The target is an ATP-dependent DNA ligase family profile domain-containing protein from an unclassified Bradyrhizobium.

Target sequence, possibly a single domain: MMVMQENDRVRLITKGGLDWSKRFPWIVESALKLRQQQFILDGEAVVLGVDGMSDFDALHSREHDQEAQFFAFDMLAGGGDDFRRLPLLLRKQNLAALLARGADGIHAHRSNKARSAPICFATPA

Starting minibinder: NPIPTIDDVEEMRRRRLKRLYRAYRRDPGDPELLRRLREFWESSGDDFKDFDDFMAYLEREFG

A model of the two together, with the target as the first chain:
Amino acid sequence: MMVMQENDRVRLITKGGLDWSKRFPWIVESALKLRQQQFILDGEAVVLGVDGMSDFDALHSREHDQEAQFFAFDMLAGGGDDFRRLPLLLRKQNLAALLARGADGIHAHRSNKARSAPICFATPA
Amino acid sequence: NPIPTIDDVEEMRRRRLKRLYRAYRRDPGDPELLRRLREFWESSGDDFKDFDDFMAYLEREFG
């Protein structure tokens, strides 16, 4: 899922082109609290169980959508700049800088995996 | 390729929904097309009373 922000507009877009911005209000609110107003993040929506682990049943039930958080593993754009041609290390450094002061509903993913091409926006090479 | 905007994404989503609806009209017996249309309806929040209201909207918009 991608988190896109342009000033006061936030959109949560799936690879299938669904818009989850109304589904995950905590992710939207958290994005608006970040110090940059222009970015595109790639990551996943997660509901944490009582053990602090991902609870896939809670996410699929849709009974806990207000508790969903975003775990970002890549940054595709920031500050009006396109990061897609940068090495993964530099994209993750920019992501860490964006999230350094944090919002409670958006976190850096611990994975080193990059999945940088959103279906909606990239032409495959 | 410029980085996409929110407006570019919304236009692409509208075009995908139009193509999906027109494919459904040509093959309404395909359960996968109906399943994908239900996913779009579920993503709209409370904009539509039910799925039939959403489908009536698509017929007015893309029919």
């Amino acid at each position: 899922m991608m988190v896109m922000q342009e000033n006061d507009r936030v959109r949560l877009i799936t690879k299938g082109g669904l818009d989850w911005s109304k589904r995950f209000p905590w992710i939207v609110e958290s994005a608006l609290k970040l110090r940059q107003q222009q970015f595109i993040l790639d990551g996943e929506a997660v509901v944490l169980g009582v053990d602090g682990m991902s609870d896939f049943d809670a996410l699929h039930s849709r009974e806990h959508d207000q508790e969903a958080q975003f775990f970002a593993f890549d940054m595709l754009a920031g500050g009006g700049d396109d990061f897609r041609r940068l090495p993964l290390l530099l994209r993750k450094q920019n992501l860490a800088a964006l999230l350094a002061r944090g919002a409670d509903g958006i976190h850096a993913h611990r994975s080193n995996k990059a999945r940088s091409a959103p279906i909606c926006f990239a032409t495959p090479a | 390729n410029p980085i996409p905007t929110i407006d570019d994404v919304e236009e692409m989503r509208r075009r995908r929904l139009k193509r999906l609806y027109r494919a459904y009209r040509r093959d309404p017996g395909d359960p996968e097309l109906l399943r994908r249309l239900r996913e779009f309806w579920e993503s709209s929040g409370d904009d539509f009373k039910d799925f039939d209201d959403f489908m009536a909207y698509l017929e007015r918009e893309f029919g």

The structures and binding effects here may be plausible, but all are computed and none is measured.

The first mutant is R13→W/E39→L. Binder R13, in helix 1, lies against target G17 and D19 and hydrogen-bonds to the G17 backbone, while E39, in helix 2, rests on target L18. The upshot for this mutant is that it is predicted to bind worse. L39 still meets L18, but W13 only grazes G17 and D19, and binder S43 loses L18. A rigid indole may be a poor substitute for arginine's flexible reach to the backbone.

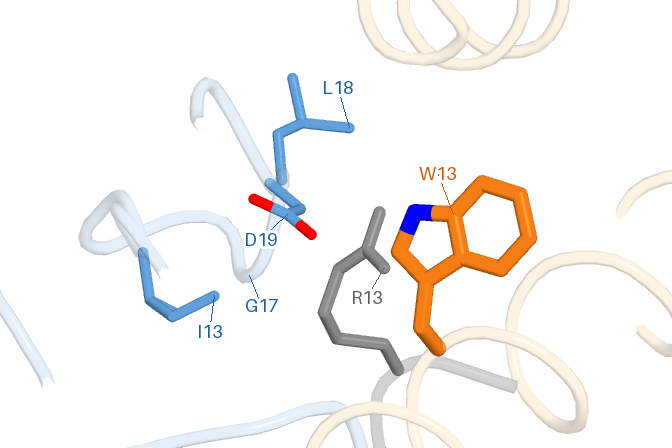
R13→W near target G17, L18 and D19, with the old side chain gray, the new one orange and target residues blue. Each close-up shows one of several predicted models, with close polar atoms joined by dashes; the text goes by what most predictions agree on, which may be fewer bonds.

In T5→Y/S44→Y, binder T5, in the N-terminal loop, starts out brushing target M4 and E6, and S44, in helix 2, has a backbone hydrogen bond with target K22. Predicted affinity falls far below that of the starting design. The mutant cannot be placed reliably on the target. Added bulk may be responsible, but this pair alone cannot show at which site.

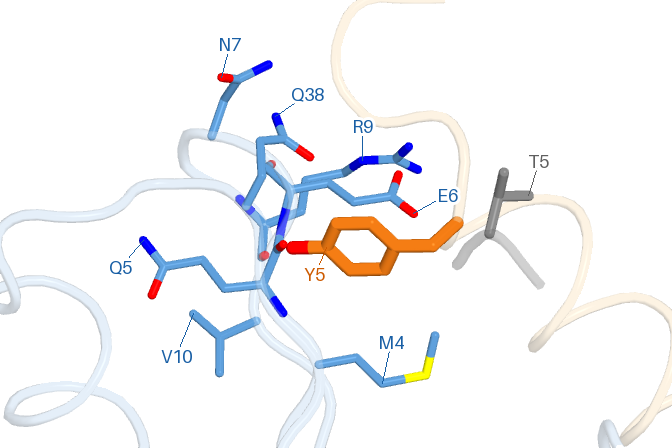
T5→Y overlaid on the earlier pose, near target M4, Q5 and E6.

P2→D/V9→S/S44→D changes a loop proline that skims target R84, a helix 1 valine nestled against target M4, I13 and F121, and the serine bonded to target K22. What this does to predicted binding is reduce it sharply. No dependable complex emerges. Putting a small polar serine into a hydrophobic cluster is a plausible cause, though the aspartates may contribute.

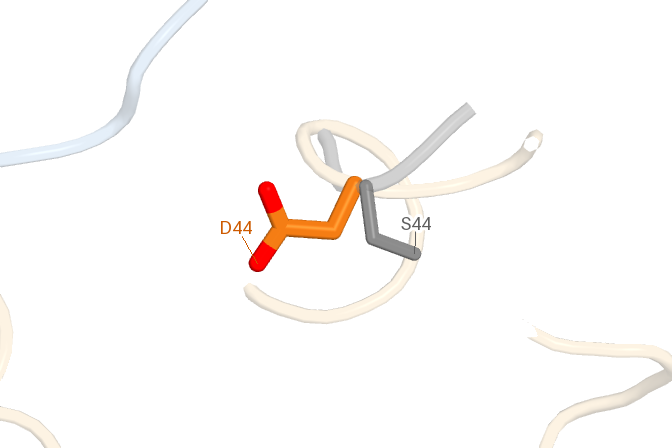
S44→D overlaid on the earlier pose, with no target residue close enough to draw.

Next is E10→D/F40→Y. Binder E10, in helix 1, forms a salt bridge with target R11, and F40, in helix 2, leans on target L18. Here the prediction is that the mutant binds better, and it becomes the running best. Both mutations preserve their contacts. Binder I6 gains target Q5, while S43 loses L18, and binder R13 gives up its G17 hydrogen bond and sits near the like-charged target R11. The shorter acid may seat the helix differently, but these mixed changes do not clearly explain the gain.

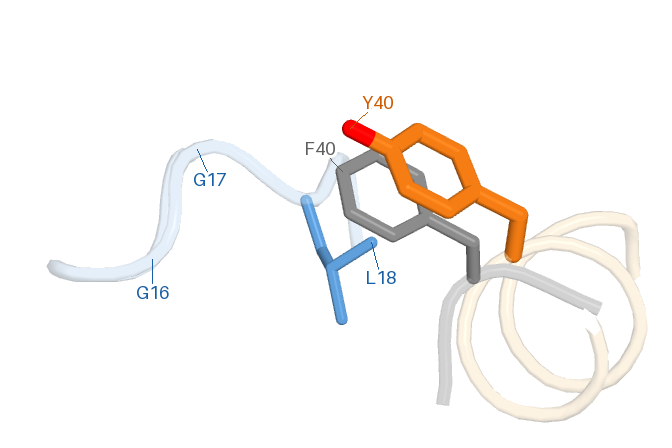
F40→Y beside target G16, G17 and L18.

E11→R/M12→E/S44→Y alters both helices. Binder E11 has no lasting target contact, M12 lies against target F121 and P124, and S44 has its backbone bond with target K22. Computed affinity rises relative to the running best, so all three mutations are carried forward with D10 and Y40. Neither binder R11 nor E12 holds on to the target, and Y44 keeps the K22 bond. Binder R16 gains a hydrogen bond to the target G16 backbone, and E42 and S43 settle against target W20. The benefit may therefore be indirect, and no single mutation can claim it. Since Y44 is tolerated here, T5→Y looks the likelier problem in the earlier pair.

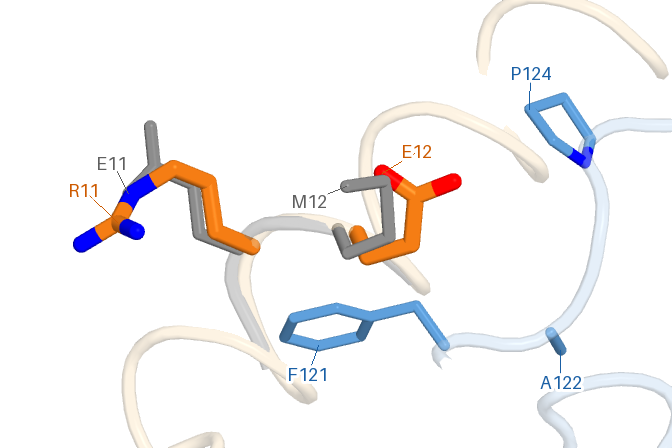
M12→E and E11→R, shown with target F121, A122 and P124.

In E12→R/D47→E, binder E12 has no regular partner on the target, while D47, in the loop after helix 2, forms a salt bridge with target K22. The effect on predicted binding is a large reduction, and the bound arrangement becomes uncertain. Glutamate keeps the charge at 47, so either its extra length matters or the charge reversal at 12 does harm.

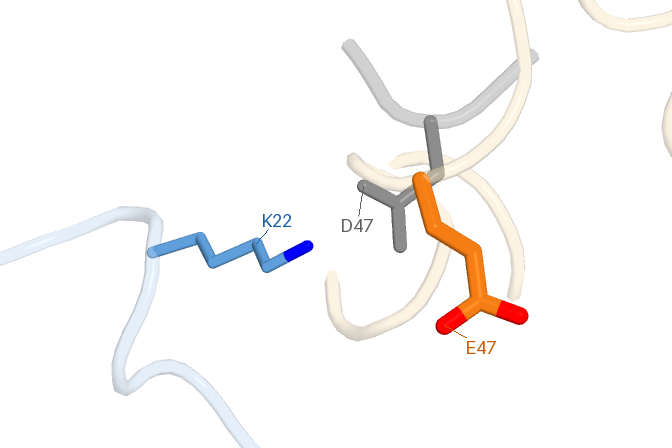
D47→E overlaid on the earlier pose, beside target K22.

D7→R/D47→M replaces two binder acids: D7, in helix 1, pairs with target R9, and D47 pairs with target K22. This mutant is expected to bind far worse, and has no trustworthy bound structure. Arginine would face a like charge and methionine cannot form a salt bridge, so the loss of both charge pairs is a likely reason.

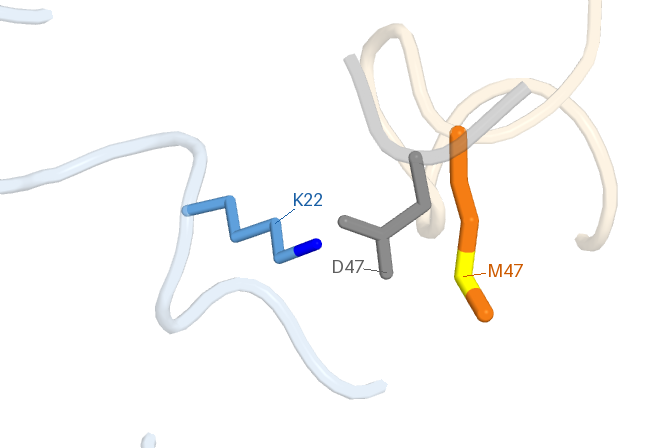
D47→M beside target K22.

The next mutant is R13→K/R19→K/D47→L. Binder R13 now lies along target L18 and D19, close to target R11. Binder R19, also in helix 1, makes no persistent contact, and D47 pairs with K22. Modelled affinity drops well below the running best. K13 forms a salt bridge with target D19, but L47 leaves K22, and binder D10 ends up near the like-charged D19. Binder P4, R16 and E42 also lose target I119, P124 and W20, respectively. One new salt bridge apparently cannot offset these losses.

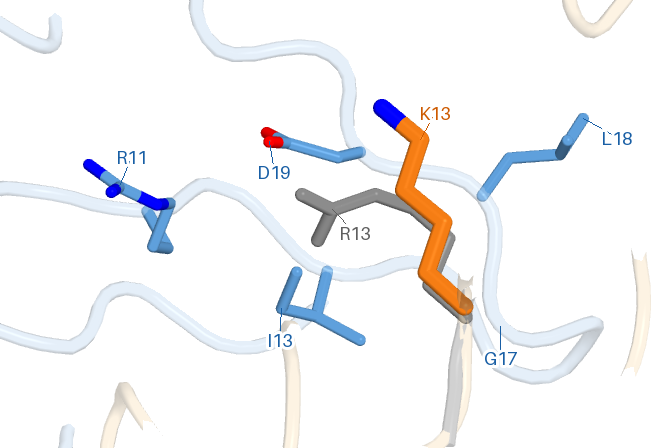
R13→K among target R11, I13, G17, L18 and D19.

P2→G/E39→G removes the binder proline that grazes target R84 and the glutamate side chain resting on target L18. What it does to predicted binding is cut it severely, leaving the binder's position unresolved. Glycine probably loosens both the N-terminal loop and helix 2, and it offers L18 no side chain.

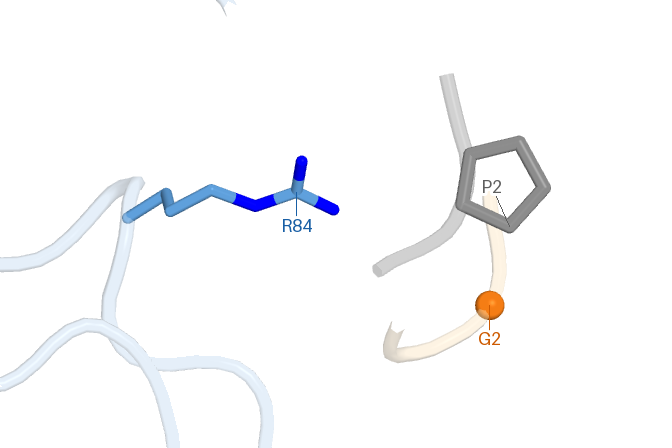
P2→G beside target R84.

I6→Y/D7→E/R16→Y lies entirely in helix 1. Binder I6 fits among target M4, Q5, E6, R9 and R11, with a backbone hydrogen bond to E6, and D7 pairs with R9. Binder R16 hydrogen-bonds to the backbones of target G16 and A122 and lies against P124. The upshot is much weaker predicted binding, with no convincing placement on the target. Tyrosine may not fit the close surroundings of position 6, and at 16 it is unlikely to bridge two backbone sites.

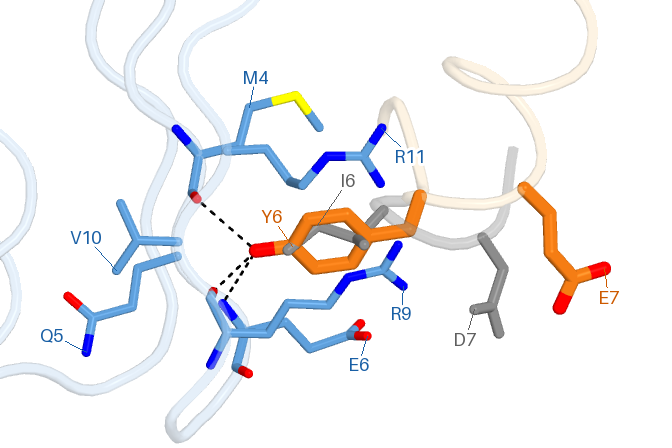
I6→Y and D7→E beside target M4, Q5, E6, R9, V10 and R11.

In T5→Y/R36→S, binder T5 makes only glancing contact with target M4 and E6, and R36, in helix 2, has no stable contact. Expected affinity decreases steeply relative to the running best, and the complex is again poorly defined. Both mutants carrying Y5 behave this way, which suggests that a large ring is unwelcome there, although neither isolates it.

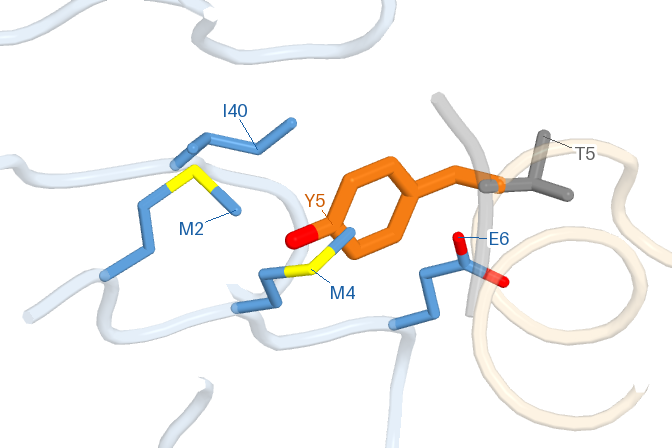
T5→Y overlaid on the earlier pose, near target M2, M4, E6 and I40.

P2→K/E12→F/S43→D changes the binder proline at the edge of target R84, the unengaged E12, and helix 2 residue S43, which sits against target W20. Its computed effect on binding is a large loss. K2 still skims R84, F12 reaches target F121 and A122, and D43 meets L18 and hydrogen-bonds to the target D19 backbone. Binder R13 regains its G17 bond and moves clear of target R11, but R16 loses P124 and E42 loses W20. The contacts do not readily explain so large a drop. Possible costs are the loss of proline's rigidity and a lysine placed near R84.

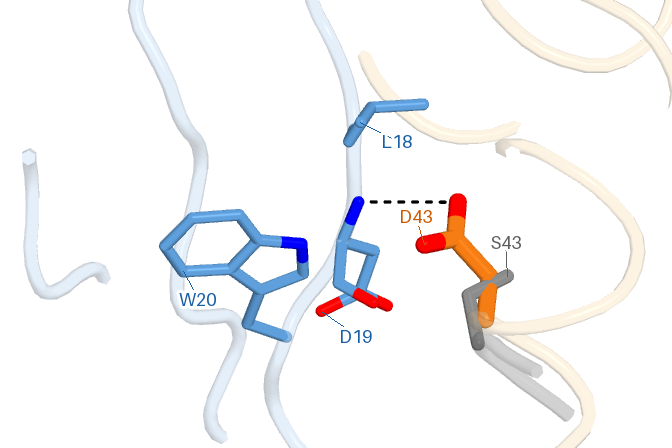
S43→D beside target L18, D19 and W20.

In R15→L/Y40→N, binder R15, in helix 1, has no consistent target contact, and Y40 leans on target L18. This mutant is predicted to bind about the same, and the running best is kept. L15 stays unengaged and N40 still touches L18, while binder R13 trades its L18 contact for a salt bridge with target D19. Position 40 apparently does not need an aromatic ring.

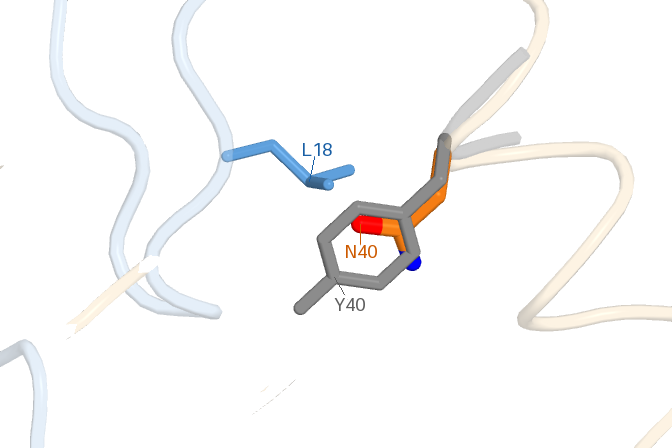
Y40→N beside target L18.

I6→T/D8→E/E12→I changes three helix 1 residues. Binder I6 sits among target M4, Q5, E6, R9 and R11, D8 lies against target F121, and E12 has no fixed partner. Predicted affinity is far lower than for the running best, and no reliable binding mode appears. Threonine supplies less nonpolar surface than isoleucine. Together with the Y6 mutant, this hints at a close fit at position 6, though other mutations accompany both.

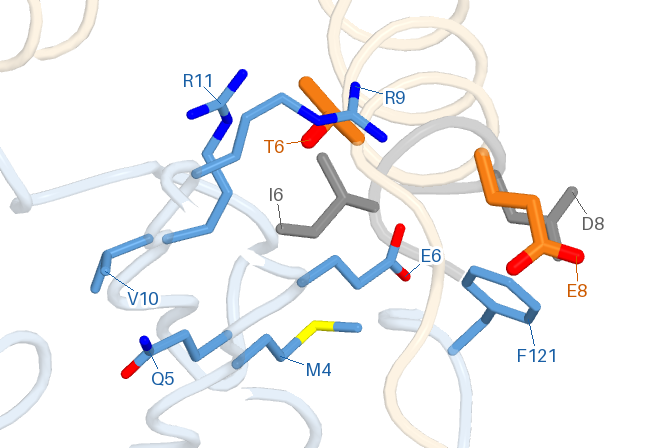
I6→T and D8→E overlaid on the earlier pose, with target M4, E6, R9, R11 and F121.

In I3→Y/D10→S, binder I3, in the N-terminal loop, is tucked against target I40, A77, D82 and R84, and D10 pairs with target R11. What the mutant does to modelled binding is weaken it greatly, leaving its position in doubt. Tyrosine may overfill the isoleucine's niche, and serine cannot keep the salt bridge. Either could account for the result.

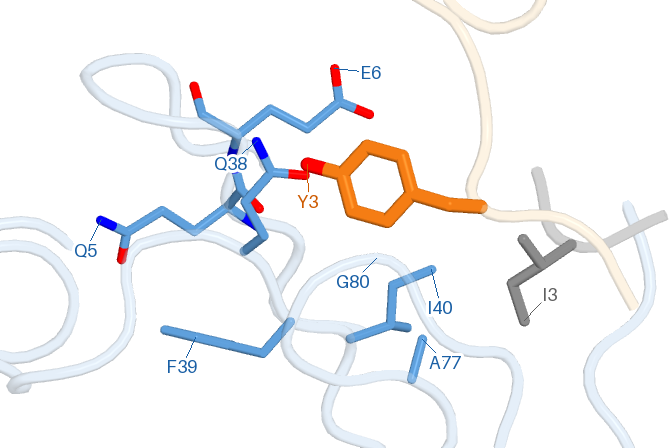
I3→Y overlaid on the earlier pose, near target Q38, F39, I40 and A77.

D7→E/E12→R/R16→Y combines mutations seen before. Binder D7 pairs with target R9, E12 makes no steady contact, and R16 engages target G16, A122 and P124. The prediction for this mutant is far worse binding. None of the three new residues maintains a target contact, so the salt bridge and both backbone hydrogen bonds are gone. Those losses probably matter, and keeping the charge at 7 is not enough to hold R9 in this combination.

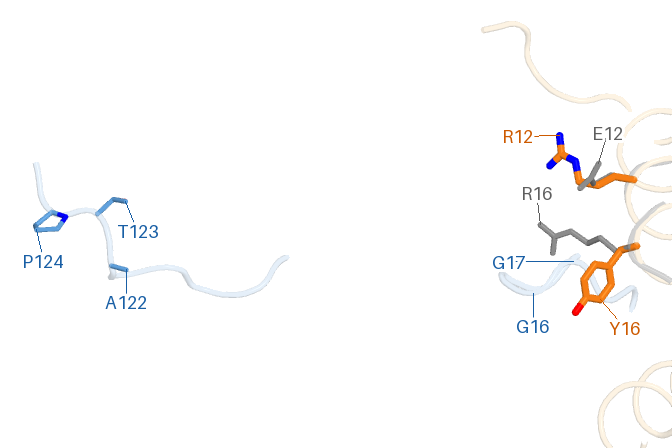
R16→Y and E12→R, shown with target G16, G17, A122, T123 and P124.

In R19→Q/R36→W/E39→Q, binder R19 and R36 have no lasting contacts, and E39 rests on target L18. Computed affinity roughly matches the running best, which stays unchanged. Q19 brushes target T123, W36 lies against L18 and P124, and Q39 keeps L18. Binder R13 adds contact with G17 and a salt bridge with D19, and R16 bonds to the F121 backbone. Why these extra contacts bring no gain is unclear, though the charge at 39 seems dispensable.

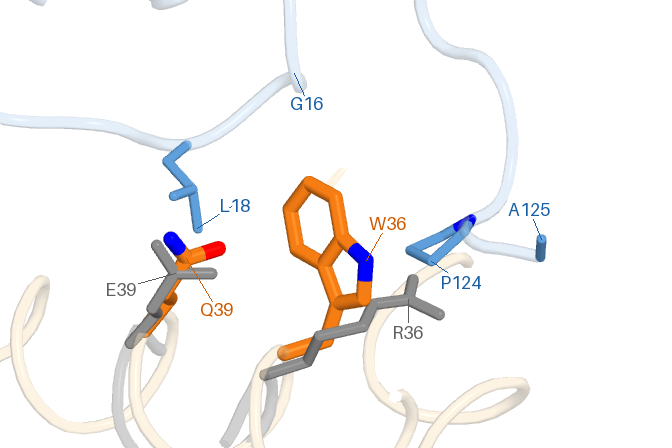
R36→W and E39→Q, shown with target G16, L18, P124 and A125.

The best design overall carries E10→D/E11→R/M12→E/F40→Y/S44→Y. It has a confidently modelled interface and is predicted to bind far better than the start.

Final sequence: NPIPTIDDVDRERRRRLKRLYRAYRRDPGDPELLRRLREYWESYGDDFKDFDDFMAYLEREFG

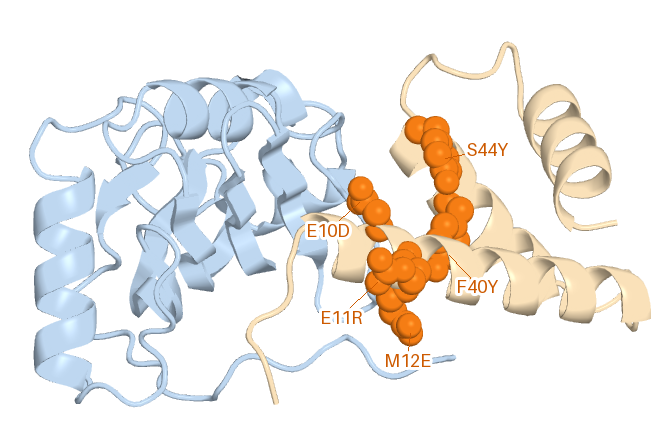
The final complex, with the target pale blue, the binder pale orange and side chains that differ from the start as orange spheres.

The predictions favor compact aliphatic side chains near the binder's N-terminus: I3 against target I40 and A77, I6 along the strand residues around target M4 and R9, and V9 against target M4, I13 and F121. They also favor aspartates at binder 7, 10 and 47, facing target R9, R11 and K22, with binder E42 paired to target R62. Arginine suits binder 13, beside target L18 and D19, and binder 16, where it bonds to the target G16 and A122 backbones. Helix 2 covers target L18 and W20 with more latitude, accepting glutamine at 39 and asparagine at 40.

Because every mutant combines mutations, the warnings for single positions are inferences. The predictions argue against aromatic rings at binder 3, 5, 6, 13 and 16, small polar residues at 6 and 9, glycine at 39, and replacing P2, E12 or the three salt-bridging aspartates, even with glutamate at 7 or 47. They favor preserving these features over simply adding contacts.